# A nanobody against 7-cyano-7-deazaguanine synthase

The starting design is a nanobody that lies with its CDR3 along a strand of 7-cyano-7-deazaguanine synthase from Bacillota. Every structure and every shift in binding here comes from prediction, not measurement.

Target: MKMVLFSGGVDSSTCLAMAKETGDSVMTVSFDYGQRHNEQELEAAKKVAKYYDVEQINIDLKDIFKHGNSSLTDLSLEVSEGDYAEQENANTEVEFRNGIFISVLASLAMQYKVDEIYFGAHKDDSGVIYPDCSPEFVKAMGEAINVGSRGKVSLQVPFLNKTKTELVAYGKSIGVPYHLTYSCYNGTNPPCGKCGTCIDREKAFLANGLDREGHYAED

Starting binder: EVQLVESGGGLVKPGGSLRLSCAASGFTISTADQFWFRQAPGKEREFVSAISRRGRTYYADSVKGRFTISRDNAKNSLYLQMNSLRAEDTAVYYCVTFPKGEYYSQLYWGQGTLVTVSS

This is the structural model for those sequences.
């Protein structure tokens, strides 16, 4: 059995699809950490999980991040705009978020006797402002999980050295239903079209000839 | 260091056959999921076939019944037998692996081998 860190976004849905391609049973874990986009993220996660006929576990982590200074969890802050490569100070980083998520998955995997946990980090995330997606972070977390689980749980990061465009190309080639996924950090419907994750989605989809299913804010 | 070297590509007439090989090093092929992908000129890369570490095989609809994925654990090699080739099978074919890593696992791609199906 495999376990997937799952948000219903592009990257995690591609990981879910890849995990399903090997015929193993798959379960997904989603987090409510007080993020402003939780409602849309949860709805997308439900749709994608239903499409793949997989179990979905929801974990409440709101108390962990309530003291942070991220626009994702502090509604008084506006989400920073523009391409991540052009943002001097993106304010969407949540402190050690993926470290906490992966640690929760490692514990749940040991409890469920699951030996593989999937994480959708890719090259573009690690090259900007999220140190908890970097290759160095992945190696360190993988070592900690290996030691802490007595070798029973392994970290799977299939797209670690791939761009988002390459990740989407892979997902397209295996039939990922990207129209069911959601990517906006503002949590709007339609998506805002101007936050970093909206822009990343747009670039990757255009490079792959994919339609943007209502992903841009209407004028 | 994980390495994949594809071979066996070439020019073949419609209706012909080719066998692609992928020599793997730096990991044990029996512990990995293995894939073939292809990319035709001017087209998007597409899935062709997979073999899981448990030996289960999967095929794209466009190649079912014509292509067979296999591996030889003793030679640490992956194969794609391609029969009844068609012009639309012309592409660069890539060997792809997802081996079990000590601390984490990631996908690795070969450099590709060109298959041309033409009169």
């Amino acid at each position: 059995m495999k376990m997937v860190l799952f948000s219903g976004g592009v990257d995690s849905s591609t990981c879910l699809a890849m995990a399903k391609e090997t015929g193993d049973s798959v379960m997904t874990v989603s987090f409510d950490y007080g993020q402003r986009h939780n409602e849309q993220e949860l709805e997308a996660a439900k749709k994608v999980a239903k499409y793949y006929d997989v179990e979905q576990i929801n974990i409440d982590l709101k108390d962990i991040f309530k003291h942070g200074n991220s626009s994702l969890t502090d509604l008084s802050l506006e989400v920073s705009e523009g391409d991540y490569a052009e943002q001097e100070n993106a304010n969407t980083e949540v402190e050690f978020r993926n470290g906490i998520f992966i640690s929760v998955l490692a514990s749940l995997a040991m409890q469920y006797k699951v030996d593989e946990i999937y994480f959708g980090a890719h090259k573009d995330d690690s090259g900007v402002i999220y140190p908890d997606c970097s290759p160095e972070f992945v190696k360190a977390m993988g070592e900690a999980i290996n030691v802490g689980s007595r070798g029973k749980v392994s970290l799977q990061v299939p797209f670690l050295n791939k761009t988002k465009t390459e990740l989407v190309a892979y997902g397209k080639s295996i039939g990922v239903p990207y129209h069911l996924t959601y990517s906006c950090y503002n949590g709007t419907n339609p998506p805002c079209g101007k936050c970093g994750t909206c822009i990343d989605r747009e670039k990757a989809f255009l490079a792959n000839g994919l339609d943007r299913e209502g992903h841009y804010a209407e004028d | 260091e994980v390495q994949l070297v594809e071979s066996g590509g070439g020019l073949v007439k419609p209706g012909g056959s080719l066998r692609l090989s992928c020599a793997a090093s730096g990991f044990t092929i029996s512990t990995a999921d293995q894939f073939w992908f292809r990319q035709a000129p001017g087209k998007e890369r597409e899935f062709v076939s997979a073999i899981s570490r448990r030996g289960r095989t999967y095929y794209a609809d466009s190649v079912k019944g014509r292509f067979t994925i296999s591996r030889d654990n003793a030679k640490n090699s992956l194969y794609l037998q391609m029969n009844s080739l068609r012009a639309e099978d012309t592409a660069v074919y890539y060997c792809v692996t997802f081996p079990k890593g000590e601390y984490y696992s990631q996908l690795y791609w070969g450099q590709g081998t060109l298959v041309t199906v033409s009169s």

Numbering runs sequentially along each chain, without an antibody scheme. In CDR3, Ser105 pairs its backbone with target Leu155 and Val157, while Phe98, Tyr104 and Leu107 cover largely hydrophobic surface nearby. In CDR2, Tyr58 rests on target Thr22, and Arg53 and Arg54 form salt bridges with target Glu116 and Asp24. Framework Phe37 and Phe47 lean on the target helix around Ser173.

## Tyr58 to Val

The first mutant has valine in place of Tyr58, and what follows is a large predicted gain in binding. Both side chains touch target Thr22, but binder Phe35 now reaches it too, and Arg54 gains a salt bridge to target Asp115. The smaller residue may let its neighbours settle closer. This becomes the working design.

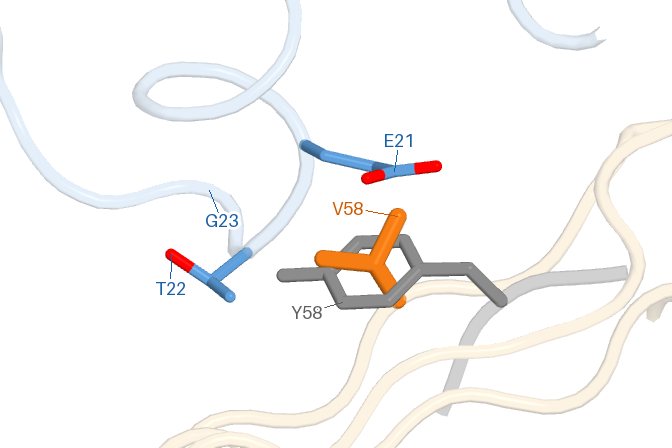
Valine (orange) in place of Tyr58 (gray), with target Glu21, Thr22 and Gly23 (blue). Only one of the repeated predictions is pictured each time, with dashes for its possible hydrogen bonds; some don't hold up in repeat predictions, and the text doesn't count them.

## Lys100 to Met, Ser105 to Met

Calculations indicate that methionine in place of both Lys100 and Ser105 strongly disfavors the complex. Lys100 gives up a salt bridge to target Glu116 and a hydrogen bond to target Tyr118, and Ser105 its hydrogen bonds to the strand. The methionines offer only packing, probably a poor exchange, and are discarded.

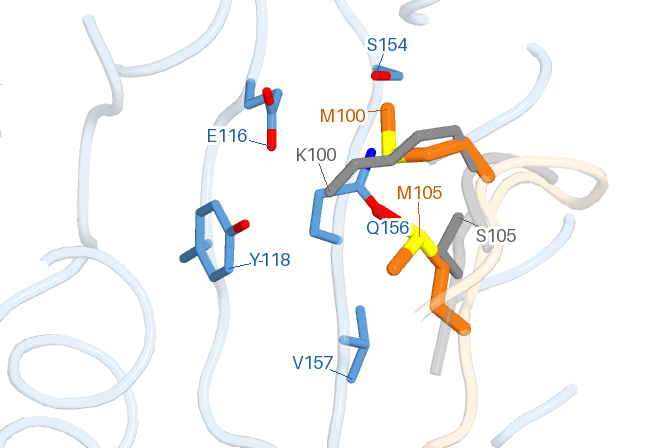
Methionines in place of Lys100 and Ser105, near target Glu116, Tyr118 and Gln156.

## Arg53 to Lys, Phe98 to Leu

With lysine in place of Arg53 and leucine in place of Phe98, the nanobody becomes a tighter predicted binder. Lysine keeps the salt bridges to target Asp115 and Glu116. Leucine stays against target Tyr118 and Pro158 but leaves Met18 and Gln156. The contacts don't explain the gain, and neither change can claim it alone. Both are carried forward.

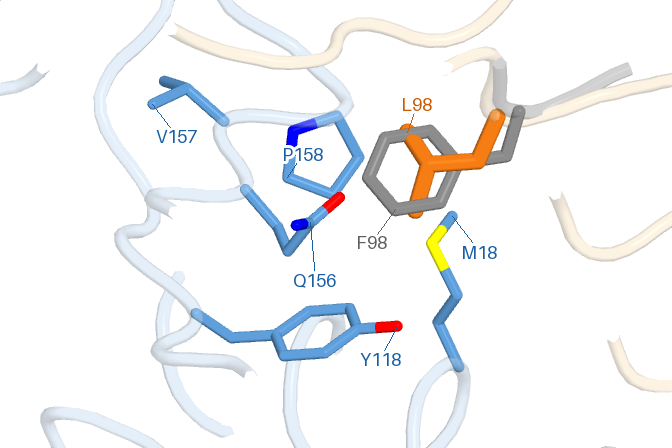
Leucine in place of Phe98, with target Met18, Tyr118, Gln156 and Pro158.

## Ala50 to Tyr, Tyr103 to Glu, Gln106 to Ser

With tyrosine in place of Ala50, glutamate in place of Tyr103 and serine in place of Gln106, modelled affinity is far below the working design's. The original residues meet target Thr22, Glu143 and Asn161 respectively, but the mutant cannot be placed reliably. Crowding at Thr22 or repulsion from Glu143 is therefore only a guess. None is kept.

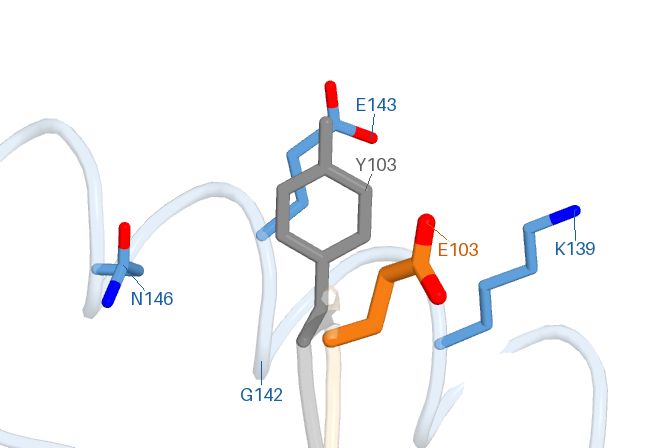
Glutamate in place of Tyr103, with target Lys139, Gly142 and Glu143.

## Tyr103 to His, Ser105 to Ile, Gln106 to Leu

CDR3 takes histidine in place of Tyr103, isoleucine in place of Ser105 and leucine in place of Gln106. Predicted binding is severely impaired. Hydrogen bonds to target Leu155, Gln156 and Asn161 disappear, histidine only grazes target Glu143, and binder Tyr104 loses much of its packing. The loop seems to sit less snugly, and the working design stands.

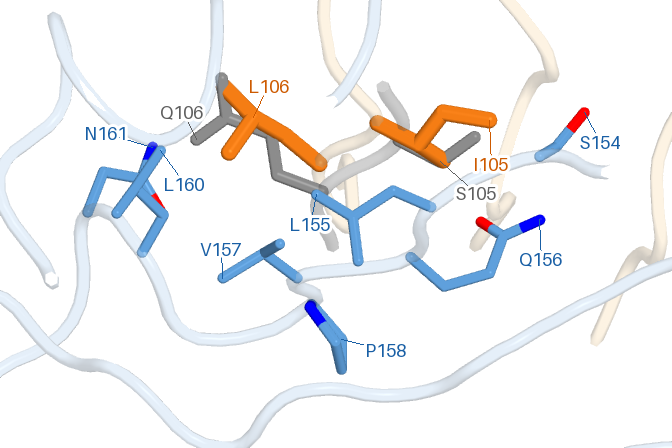
Isoleucine in place of Ser105 and leucine in place of Gln106, with target Leu155, Gln156 and Asn161.

## Gln106 to Glu

By calculation, glutamate in place of Gln106 favors complex formation. Either residue hydrogen-bonds to target Asn161, so the contacts offer no clear reason. With the shape nearly unchanged, the negative charge may make a better acceptor. Glu106 joins the working design.

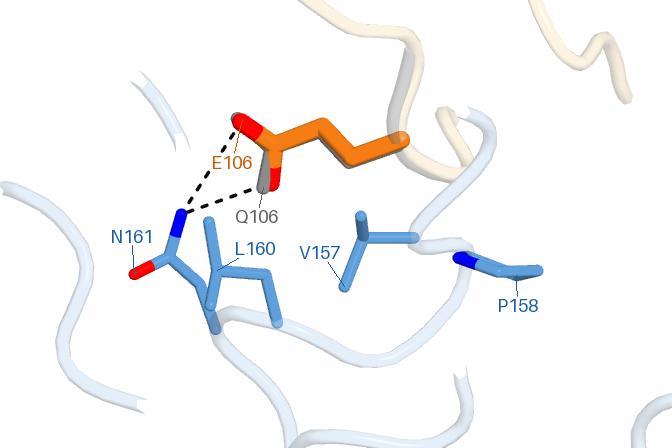
Glutamate in place of Gln106, with target Pro158, Leu160 and Asn161.

## Gln34 to Ser, Ser52 to Ala, Pro99 to Ala

Once it has serine in place of Gln34 and alanine in place of both Ser52 and Pro99, the nanobody is expected to bind more tightly. Position 52 rests on target Thr22 before and after, and the other two make no lasting contact. The benefit could lie in loop conformation, though the contacts don't show it. All three are retained.

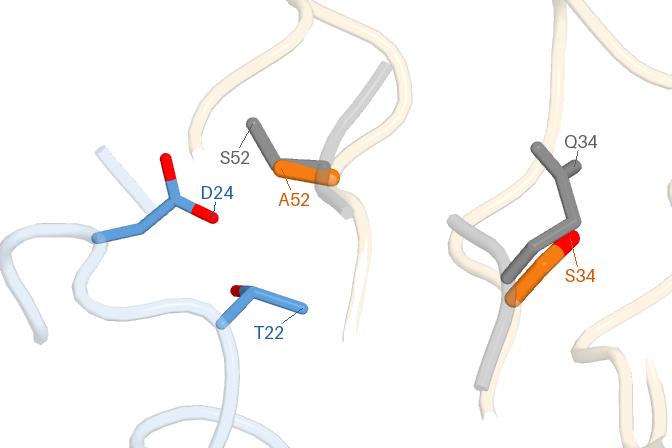
Alanine in place of Ser52 and serine in place of Gln34, with target Thr22 and Asp24.

## Tyr104 to Ile

With isoleucine in place of Tyr104, computed affinity appears about the same. Isoleucine holds on to target Val138, Lys139 and Leu155, and binder Glu106 picks up the lost contact with target Leu160. This patch between helix and strand apparently accepts hydrophobic bulk without a ring. The working design keeps tyrosine.

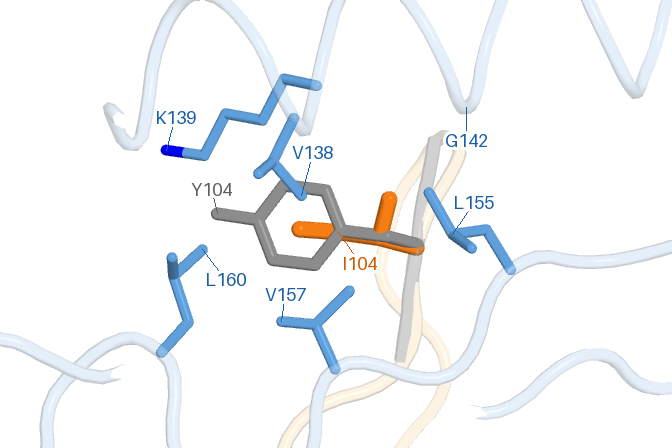
Isoleucine in place of Tyr104, with target Val138, Lys139, Leu155 and Leu160.

## Ala52 to Val

The binder receives valine in place of Ala52, and a large predicted loss of binding follows. Valine still meets target Thr22, but binder Ala50 comes off it and Arg54 loses target Asp115, despite new polar contacts from Arg56. A branched side chain probably pushes CDR2 out of position. Alanine stays.

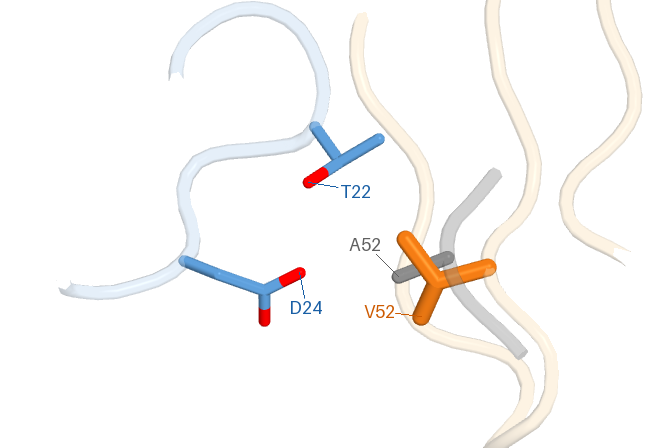
Valine in place of Ala52, with target Thr22 and Asp24.

## Phe35 to Thr, Tyr104 to Arg, Glu106 to Asp

Threonine in place of Phe35, arginine in place of Tyr104 and aspartate in place of Glu106 are together calculated to disfavor binding strongly. Threonine gains a hydrogen bond to target Glu21 but leaves Thr22. Arginine retains only target Leu160, and the shorter aspartate no longer bonds to target Asn161. Any of these losses could matter, and the mutant is dropped.

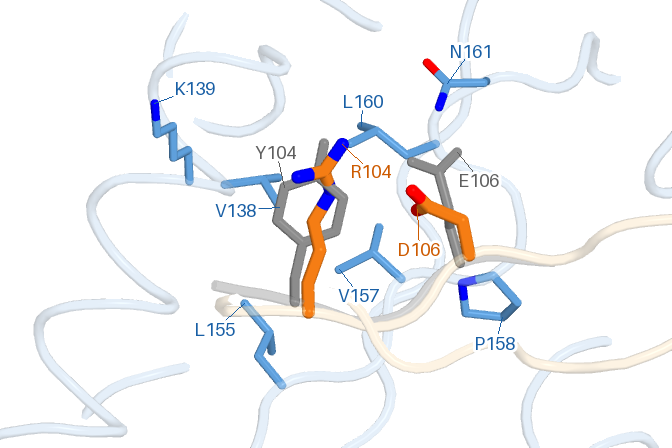
Arginine in place of Tyr104 and aspartate in place of Glu106, with target Val138, Leu160 and Asn161.

## Arg56 to Gly

With glycine in place of Arg56, predicted binding is neither tighter nor weaker. Arginine lies against target Gly23 and hydrogen-bonds to its backbone, whereas glycine makes no persistent contact. That interaction seems to be worth little, perhaps because it ties down a flexible side chain. Arg56 remains.

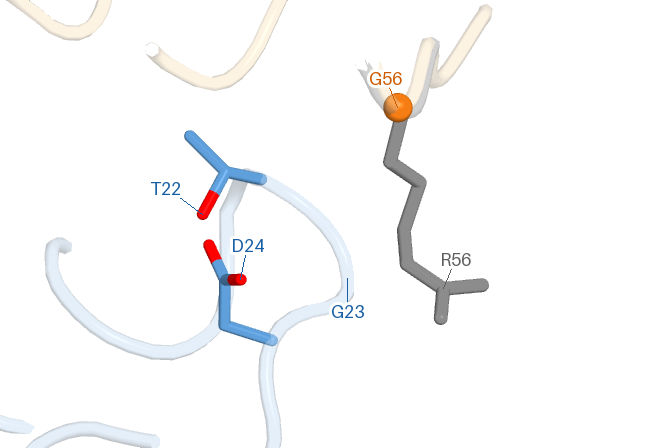
Glycine in place of Arg56, with target Thr22, Gly23 and Asp24.

## Ser105 to Ile

With isoleucine in place of Ser105, now on its own, modelled affinity is lower. Backbone pairing with target Val157 survives, but the hydrogen bonds to target Leu155 and Gln156 go. As with methionine, a larger side chain lacking the hydroxyl seems to fit poorly against the strand. Serine is kept.

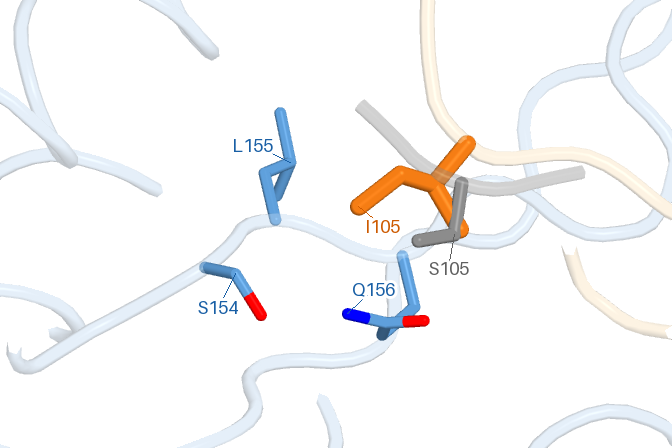
Isoleucine in place of Ser105, with target Ser154, Leu155 and Gln156.

## Ala32 to Ser, Ala52 to Ser, Arg54 to Asp

This mutant carries serine in place of both Ala32 and Ala52, and aspartate in place of Arg54. No net effect on binding is predicted. Position 32 stays out of steady contact, and Ser52 still touches target Thr22. Position 54 trades its salt bridge with target Asp115 for an acid near target Asp24, which suggests the bridge is dispensable, unless the serines compensate. None is adopted.

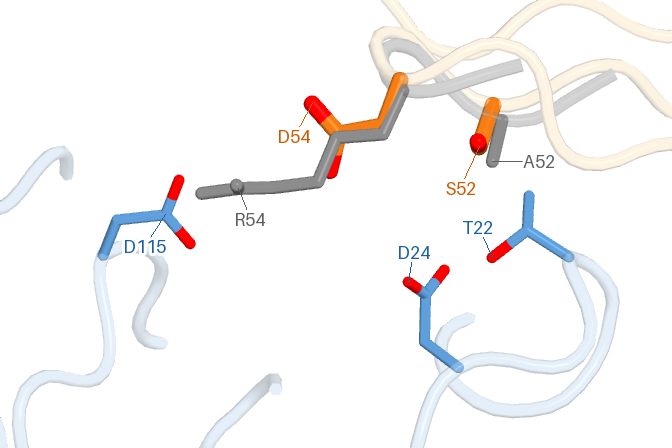
Serine in place of Ala52 and aspartate in place of Arg54, with target Thr22, Asp24 and Asp115.

## Leu98 to Ile

Calculations indicate that isoleucine in place of Leu98 is neutral toward complex formation. In the current working design, leucine touches target Tyr118, Gln156 and Pro158, while isoleucine touches target Met18 and Tyr118. One hydrophobic fit appears as good as the other, so leucine stays.

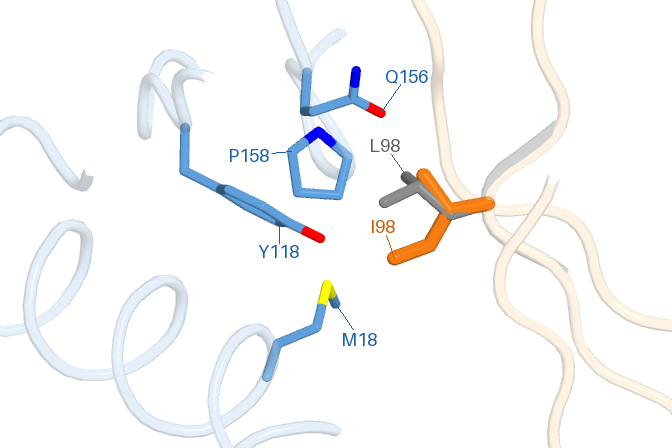
Isoleucine in place of Leu98, with target Met18, Tyr118, Gln156 and Pro158.

## Asp33 to Tyr, Tyr104 to Gln, Ser105 to Asp

Given tyrosine in place of Asp33, glutamine in place of Tyr104 and aspartate in place of Ser105, the nanobody becomes a far weaker predicted binder. No dependable binding mode emerges. The changes remove the salt-bridge partner of target Lys2, the ring against target Val138 and Leu155, and the serine on the strand, but their effects can't be separated. All are set aside.

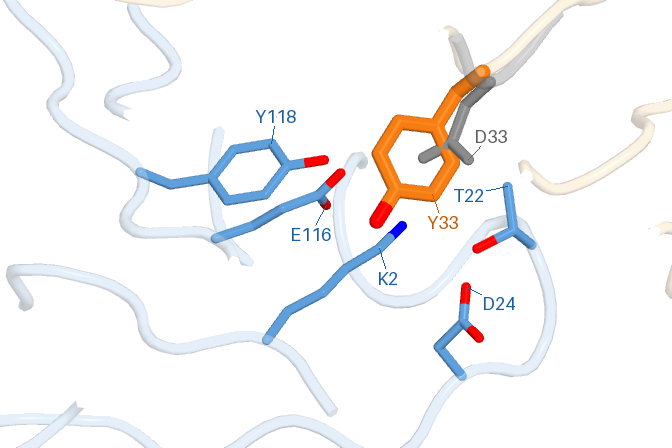
Tyrosine in place of Asp33, overlaid on the earlier design's pose, with target Lys2, Thr22, Asp24 and Glu116.

## Lys53 to Tyr

With tyrosine in place of Lys53, expected affinity roughly matches the working design's. Salt bridges to target Asp115 and Glu116 give way to a hydrogen bond with the former and packing on the latter. Positive charge thus seems to be just one way of meeting these acids. Lysine is retained.

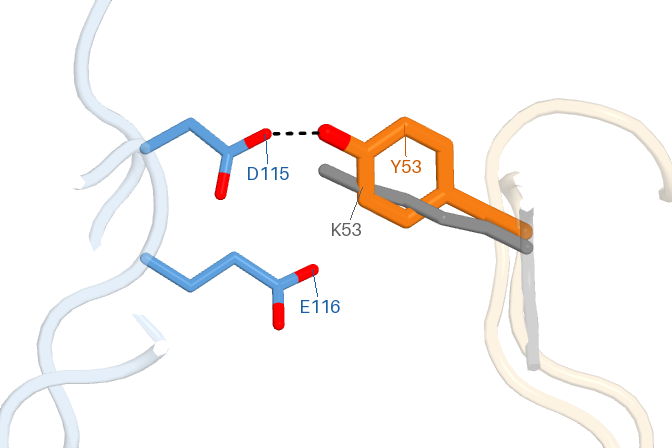
Tyrosine in place of Lys53, with target Asp115 and Glu116.

## Phe35 to Tyr, Arg54 to Phe

The binder takes tyrosine in place of Phe35 and phenylalanine in place of Arg54, with no net effect on computed binding. Tyrosine keeps target Glu21 but loses Thr22, and phenylalanine merely brushes target Asp115. Again the Arg54 salt bridge looks expendable. The working design is unchanged.

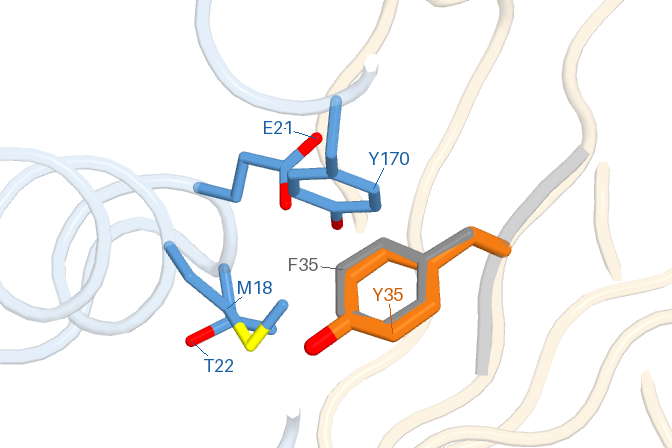
Tyrosine in place of Phe35, with target Met18, Glu21, Thr22 and Tyr170.

## Asp33 to Gly, Tyr103 to Ala, Leu107 to Phe

In the calculations, glycine in place of Asp33, alanine in place of Tyr103 and phenylalanine in place of Leu107 heavily disfavor the complex. The mutant finds no convincing position on the target. Leu107 normally nestles among target Met18, Pro158 and Tyr170, where a ring may not fit, and the other changes strip away side chains that meet target Lys2, Lys139 and Glu143. The cause is unresolved, and none is kept.

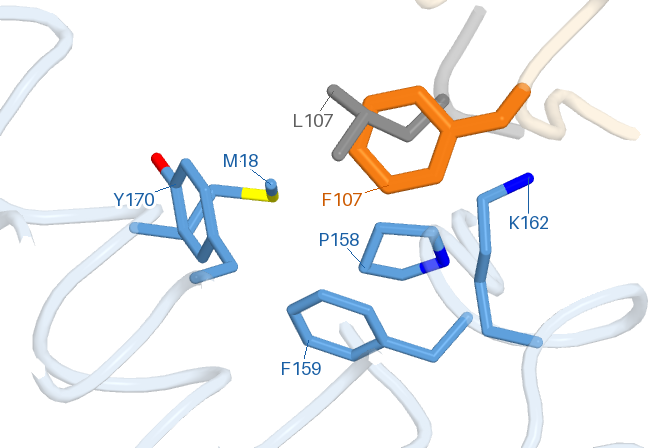
Phenylalanine in place of Leu107, with target Met18, Pro158 and Tyr170.

## The final design and what the target wants

The best design carries Ser34, Ala52, Lys53, Val58, Leu98, Ala99 and Glu106. It is predicted to bind far better than the start, through a confidently modelled interface.

Final binder: EVQLVESGGGLVKPGGSLRLSCAASGFTISTADSFWFRQAPGKEREFVSAIAKRGRTVYADSVKGRFTISRDNAKNSLYLQMNSLRAEDTAVYYCVTLAKGEYYSELYWGQGTLVTVSS

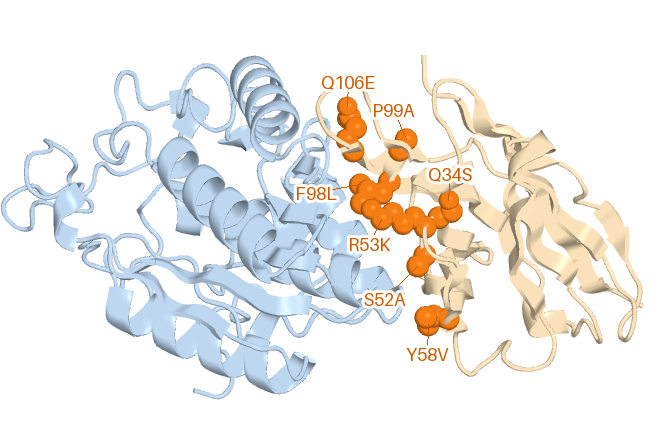
The final complex, with the target pale blue, the binder pale orange and side chains that differ from the start as orange spheres.

The predictions favor a CDR3 paired closely with target Leu155 to Val157. That means serine at binder position 105, glutamate at 106 facing target Asn161, and hydrophobic side chains at 98 and 104, where the exact shape has some latitude. Binder Asp33, Lys100, Tyr103 and Leu107 are prudent to keep, though each was changed only in combination.

Around target Thr22, the predictions favor compact binder residues: valine at 58, and alanine or serine at 52. Binder positions 53, 54 and 56 appear forgiving, even of losing their positive charge. The things to avoid are branching at 52, bulk at 105 and, less certainly, a strongly polar or charged side chain at 104.